User: A phenylalanine sits on an edge strand of this archaeal ParE toxin, from the parDE type II toxin-antitoxin system. How do mutations in a 67-residue minibinder affect binding around it?
Target: MPDERIRKVVFLDKKVEAAYLKLADATSEEQRLHSQLEEAFKELKKSNERGIKIPSKLWPKEYARLGIDNLWKYDMDNGWRLIYTLSGDKIEVMVIILEWFGHKEYAKRFGYKVG
Starting binder: MTGNIREVIPKGDADLIAIILETPEGKFKVEVVEDKGGIETIVFQAQLDSLSEARRTLKEAVERLLQ

Modelled complex:
Amino acid sequence: MPDERIRKVVFLDKKVEAAYLKLADATSEEQRLHSQLEEAFKELKKSNERGIKIPSKLWPKEYARLGIDNLWKYDMDNGWRLIYTLSGDKIEVMVIILEWFGHKEYAKRFGYKVG
Amino acid sequence: MTGNIREVIPKGDADLIAIILETPEGKFKVEVVEDKGGIETIVFQAQLDSLSEARRTLKEAVERLLQ
């Protein structure tokens, strides 16, 4: 069934917000990441189905202790992944931005082997 | 609106959006979201056992954030 609720993207806290905003005025590589994150936020405002739900048995313990009940990833260029959780009611869904990782850090946090 | 309360409180060039949500377990999540120039960020969260506790906690949080 299509989700007809209003969707908004919200940062978990001021630390995550600051990390995002800093990218815009940093190195060329960081500015590209900022643009990728900006595009990801636009896509996630459209639909939950733009990301991939992470099964709870694969969550690092850090997330299992946050009191959330769902975890999602959105794959970006160059192996970057955006990590978020959904919270909402009958009218509105908040896409809560938790953090983002490059390929190597993502593999460490989620238990994938790093070659 | 069943179990959901939302108020918008101006703070300078931003708005504070105060929210109470009832969980399926019958508890109450309180959140304050700051909206500044279209950028929204959670600035307070708590979960309480009753609506009255949630209202008090949310009021106190908003008062602190306005200082």

Advisor: Every structure and outcome here is predicted, and none is measured. The binder's fourth strand pairs with the target's backbone at Phe11, while its first two strands approach the target's Asp89 loop. Each step mutates the template, meaning the best binder so far.

User: Is V33W+T41K a gain-of-affinity change?

Advisor: No, predicted affinity falls sharply, and no reliable complex emerges. The binder's Val33, on strand 3, only grazes the target's Val10 and Met94. Its Thr41, on strand 4, nestles against the target's Phe11, Asp13, Lys14 and Glu17, hydrogen-bonding to the last. Either larger replacement could crowd the interface.

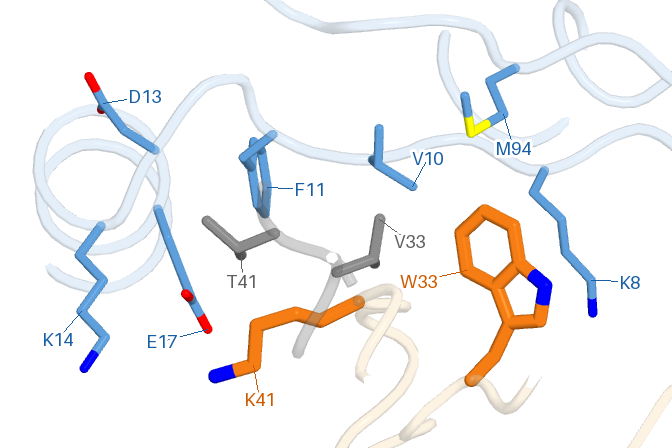
V33W+T41K near the target's Val10, Phe11 and Glu17, with old side chains gray, new ones orange and target residues blue. Only one of the repeated predictions is pictured each time, with dashes for its possible hydrogen bonds; the text goes by what most predictions agree on, which may be fewer bonds.

User: Should I17L+L21I be considered a gain-of-binding variant?

Advisor: No, predicted binding is about neutral. On strand 2, position 17 brushes the target's Lys8 with either side chain, while position 21 loosens its contact with the target's Asp89. These conservative swaps seem tolerated, but the template stays.

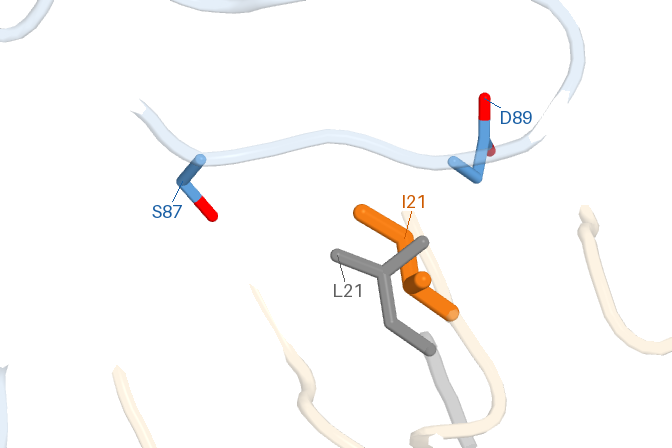
L21I beside the target's Ser87 and Asp89.

User: Is E31I+E34R an upgrade over the template?

Advisor: No, it's a large predicted downgrade, with no dependable binding mode. On strand 3, the binder's Glu31 hardly reaches the target's Met94, but its Glu34 forms a salt bridge with the target's Lys14. Arginine would turn that attraction into repulsion, a plausible cause.

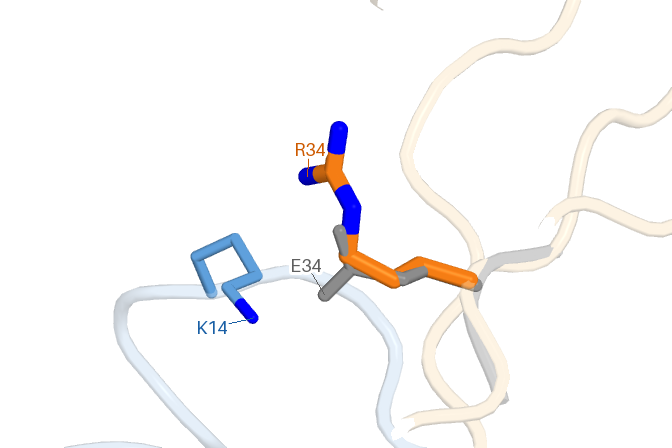
E34R, overlaid on the template's pose, near the target's Lys14.

User: Does I39M+I42V raise affinity?

Advisor: No, modelled affinity drops steeply, and the binder's placement becomes uncertain. On strand 4, its Ile39 rests on the target's Phe11 and Glu17, and its Ile42 on the target's Val10 and Ile96. Methionine is more flexible and valine shorter, so shape may matter as well as hydrophobicity.

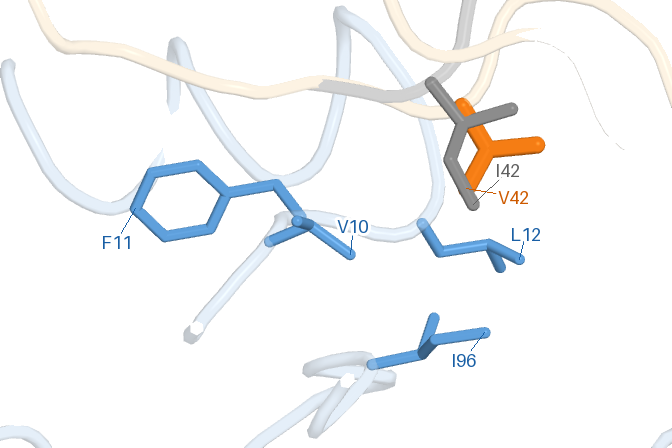
I42V among the target's Val10, Phe11, Leu12 and Ile96.

User: Would E34V+I39R count as gaining binding?

Advisor: No, it is expected to lose heavily, with no convincing complex. Valine cannot keep the salt bridge to the target's Lys14, and arginine puts a charge where isoleucine covers the target's Phe11. Either could be responsible.

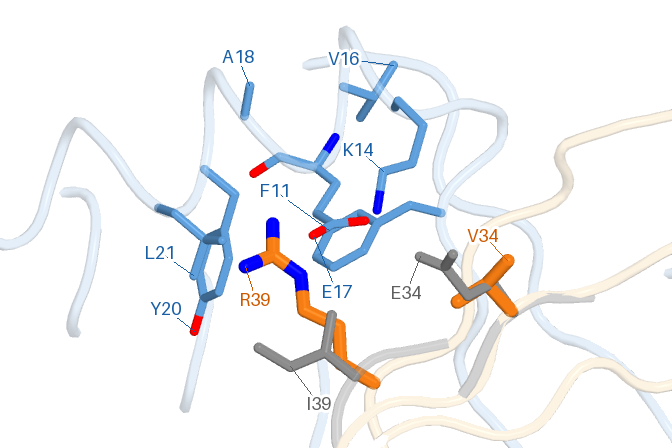
E34V+I39R, overlaid on the template's pose, near the target's Phe11, Lys14 and Glu17.

User: Is N4W+T41H an upgrade for binding?

Advisor: No, it's a major predicted downgrade, and the pose is unresolved. The binder's Asn4, on strand 1, hydrogen-bonds to the target's Asp89, and its Thr41 to the target's Glu17. Both give way to rings, and histidine may be too bulky for threonine's niche.

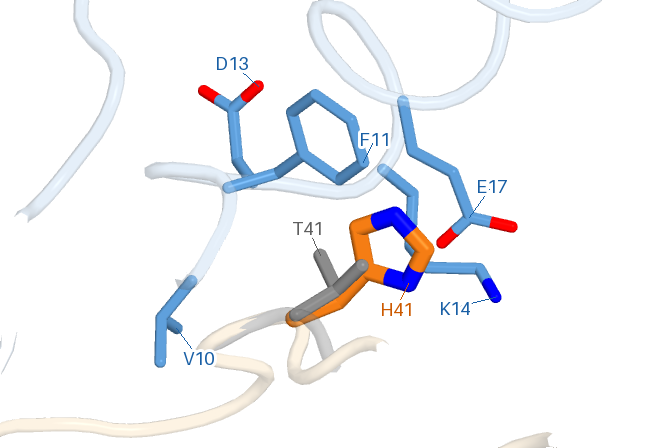
T41H, overlaid on the template's pose, near the target's Phe11, Lys14 and Glu17.

User: Is N4H+E40Y a gain-of-affinity change?

Advisor: Yes, predicted affinity improves greatly, and this becomes the template. The binder's His4 lets go of the target's Asp89. On strand 4, Tyr40 trades glutamate's salt bridge with the target's Lys8 for packing against it, keeping the Val10 contact and the backbone bond to Phe11. A ring covering valine and lysine's hydrocarbon stem is the likelier source of the gain, though neither mutation is tested alone.

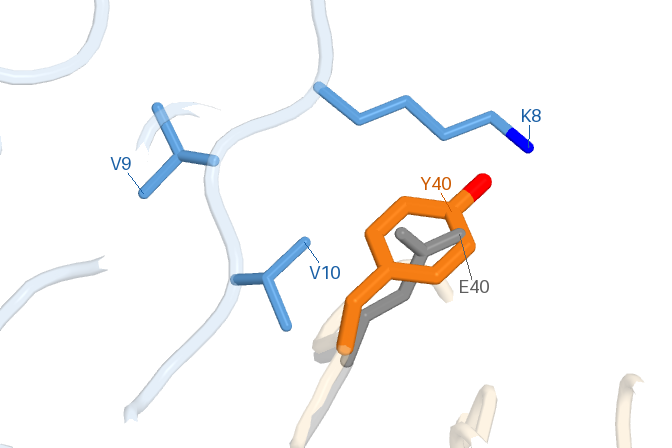
E40Y beside the target's Lys8, Val9 and Val10.

User: Should G3W+R6F be considered a gain-of-binding variant?

Advisor: No, it loses much of its predicted binding. On strand 1, Trp3 lies against the target's Asp89 and Glu92, where glycine offers almost nothing. But Phe6 abandons arginine's salt bridges to those acids, and the binder's Leu21 slips off Asp89. This acidic patch appears to prefer a positive partner.

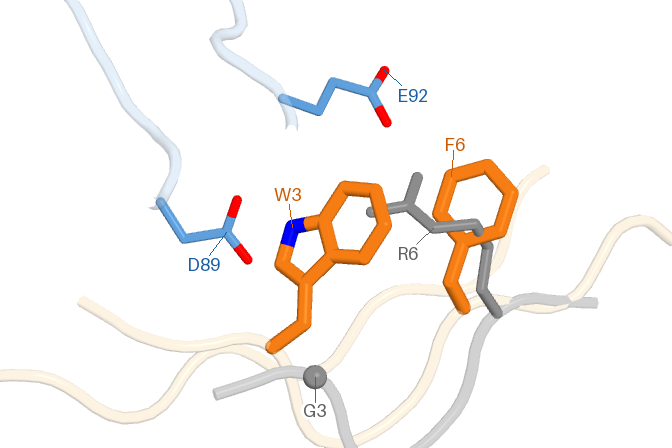
G3W+R6F near the target's Asp89 and Glu92.

User: Is H4Q+E31F an upgrade over the template?

Advisor: Yes, it's a predicted upgrade, and both mutations carry forward. The binder's Phe31 settles onto the target's Met94, which glutamate only skims, and aromatic rings generally suit methionine. Gln4 makes only faint contact with the target's Asp89 and Glu92. The binder's Leu21 also meets the target's Gly88, although its Arg6 loses the bridge to Asp89.

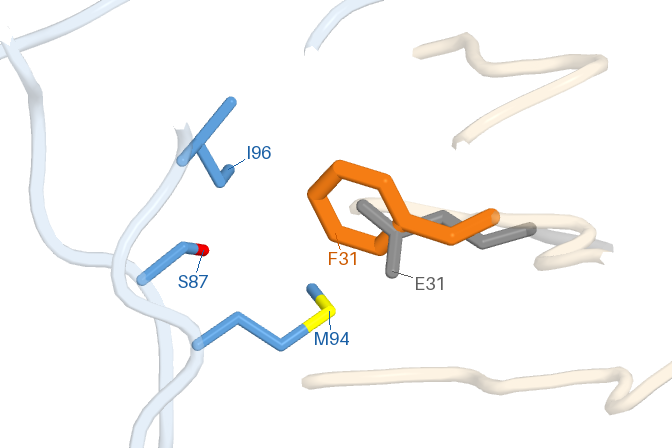
E31F near the target's Ser87, Met94 and Ile96.

User: Does F31L+T41S improve affinity?

Advisor: No, computed affinity is greatly reduced. The binder's Leu31 scarcely reaches the target's Met94. Its Ser41 keeps the hydrogen bond to the target's Glu17 but, lacking threonine's methyl, loses the packing around Phe11. The hydrogen bond apparently cannot make up for the lost surface.

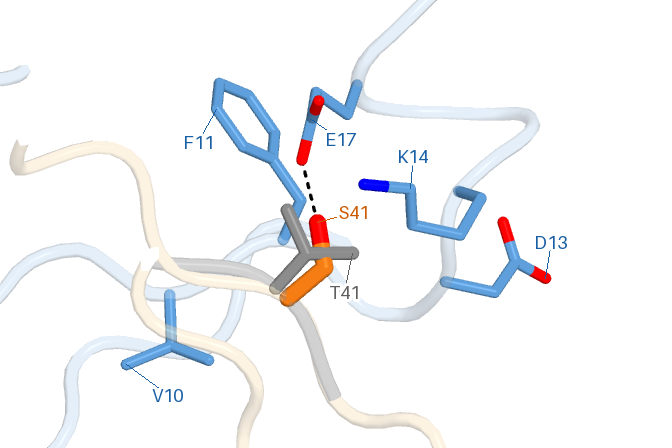
T41S near the target's Phe11, Asp13, Lys14 and Glu17.

User: Would K29H+F31A gain binding?

Advisor: No, it is predicted to lose binding. On strand 3, His29 turns lysine's glancing contact with the target's Ser87 into a hydrogen bond, but Ala31 leaves the target's Met94 uncovered. The binder's Glu25 also comes near the target's like-charged Asp69. Both effects may outweigh the new bond.

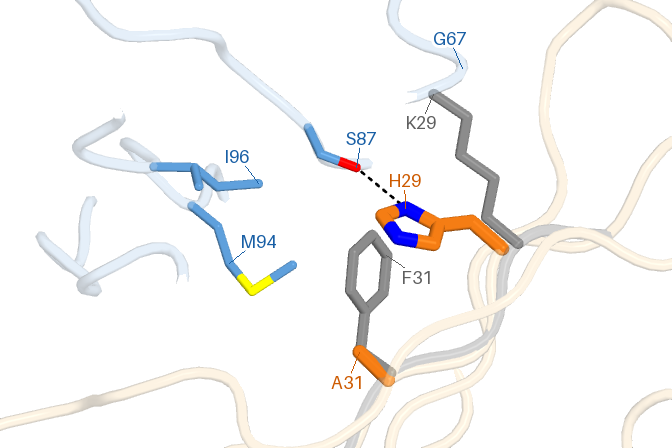
K29H+F31A near the target's Gly67, Ser87 and Met94.

User: Is I19M+E34I+I42T an upgrade for binding?

Advisor: No, it's a steep predicted downgrade. On strand 2, Met19 contacts the target's Met94 more fully than isoleucine does. However, Ile34 forfeits the salt bridge to the target's Lys14, and Thr42 keeps its backbone bond to Phe11 while losing the target's Val10 and Ile96. Those losses probably dominate.

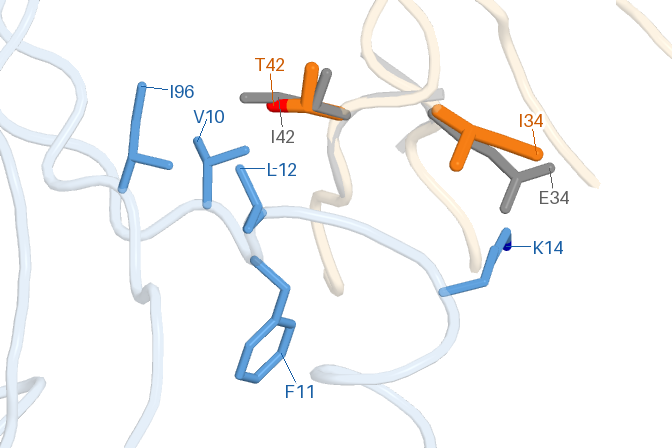
E34I+I42T near the target's Val10, Lys14 and Ile96.

User: Is I19D+I42K a gain-of-affinity change?

Advisor: No, expected affinity falls a long way. The binder's Asp19 loses isoleucine's light touch on the target's Met94. Its Lys42 stays paired with the target's Phe11 backbone but leaves Val10 and Ile96 for Leu12. Charges seem poorly suited to this hydrophobic face.

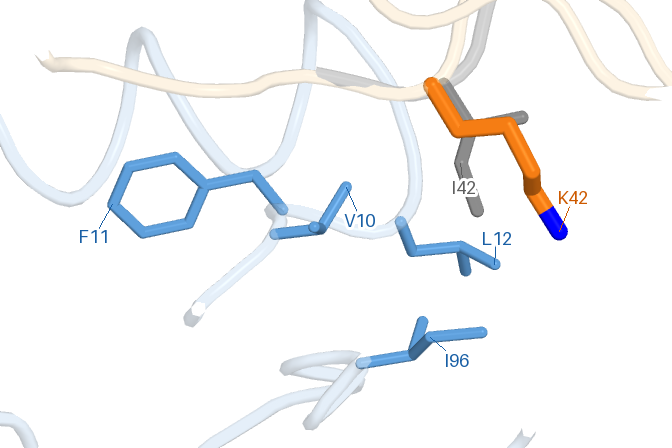
I42K among the target's Val10, Phe11, Leu12 and Ile96.

User: Should M1W+T41I be considered a gain-of-binding variant?

Advisor: No, modelled binding is far weaker. At the binder's N-terminus, Trp1 reaches the target's Lys8, Glu92 and Met94, whereas methionine has no stable contact. Ile41 keeps threonine's packing but cannot hydrogen-bond to the target's Glu17, and the binder's Glu34 loses its bridge to Lys14. Extra packing apparently does not replace those polar links.

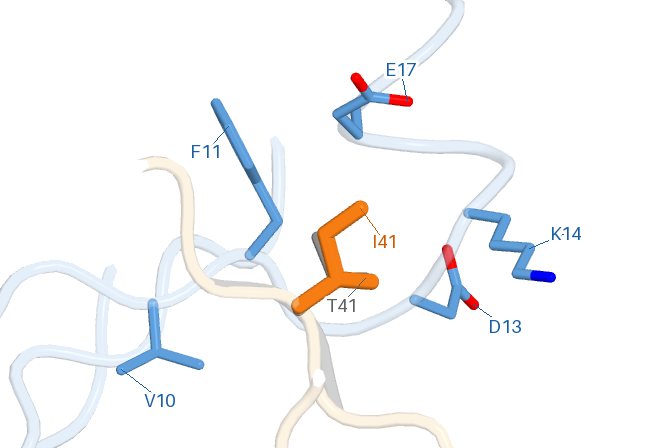
T41I near the target's Phe11, Asp13, Lys14 and Glu17.

User: Is M1R+Q4S an upgrade over the template?

Advisor: No, it's a predicted sideways move, so the template stays. The binder's Arg1, like methionine, finds no lasting partner. Its Ser4 hydrogen-bonds to the target's Asp89, which glutamine merely brushes. The contacts don't explain why this brings no gain.

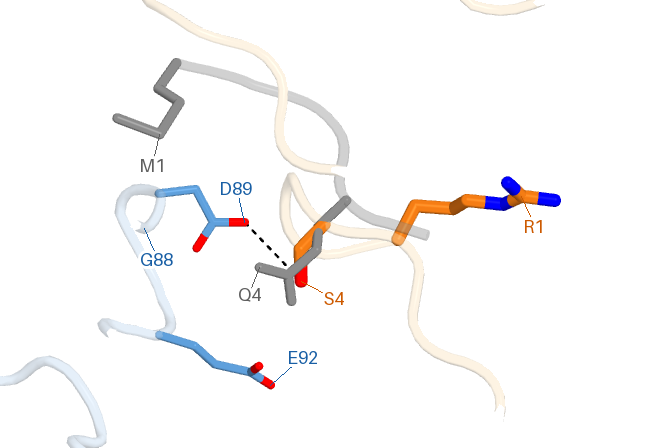
M1R+Q4S near the target's Gly88, Asp89 and Glu92.

User: Does G3L+L21Y+R64K raise affinity?

Advisor: Yes, predicted affinity improves, and all three are kept. The binder's Leu3 rests against the target's Asp89, which glycine leaves untouched, and Tyr21 extends leucine's contact with Gly88 to Asp89. Position 64, in the binder's helix, has no steady contact either way. The binder's Met1 now meets the target's Ser87 and forms a backbone bond with Gly88, while its Arg6 regains the Asp89 bridge. A closer grip on this loop plausibly explains the gain, with no single mutation isolated.

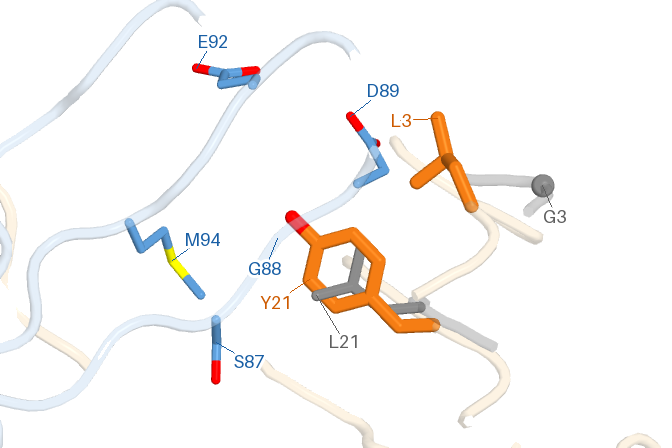
G3L+L21Y near the target's Ser87, Gly88, Asp89 and Glu92.

User: Which design is best overall?

Advisor: The one from that step, carrying G3L+N4Q+L21Y+E31F+E40Y+R64K relative to the start. It is predicted to bind far better than the starting design, with a confidently modelled interface.
Final binder: MTLQIREVIPKGDADLIAIIYETPEGKFKVFVVEDKGGIYTIVFQAQLDSLSEARRTLKEAVEKLLQ

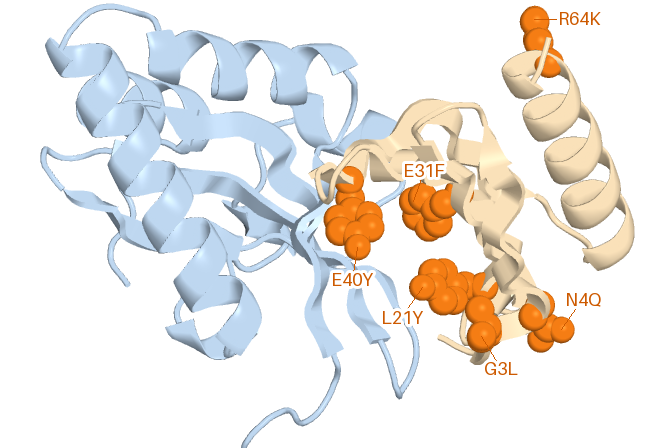
The whole final complex, with the target pale blue, the binder pale orange and side chains that differ from the start as orange spheres.

User: What does this target want from a binder?

Advisor: The predictions favor a strand paired with the target's Phe11 and closely fitted side chains along it, though every step combines mutations, so individual preferences are inferred. Isoleucine at binder position 39 covers Phe11, tyrosine at 40 covers Lys8 and Val10, and isoleucine at 42 fits Val10 and Ile96. Threonine at 41 supplies both compact packing and a hydroxyl for the target's Glu17.

Around that strand, they favor an aromatic at binder position 31 for the target's Met94, glutamate at 34 for Lys14, and arginine at 6 for Asp89 and Glu92. Leucine at 3 and tyrosine at 21 add packing on the target's Asp89 loop.

They disfavor charged or smaller residues at binder position 42, resizing 41 or removing its hydroxyl, shrinking the ring at 31, and giving up the charge at 6 or 34 for packing elsewhere.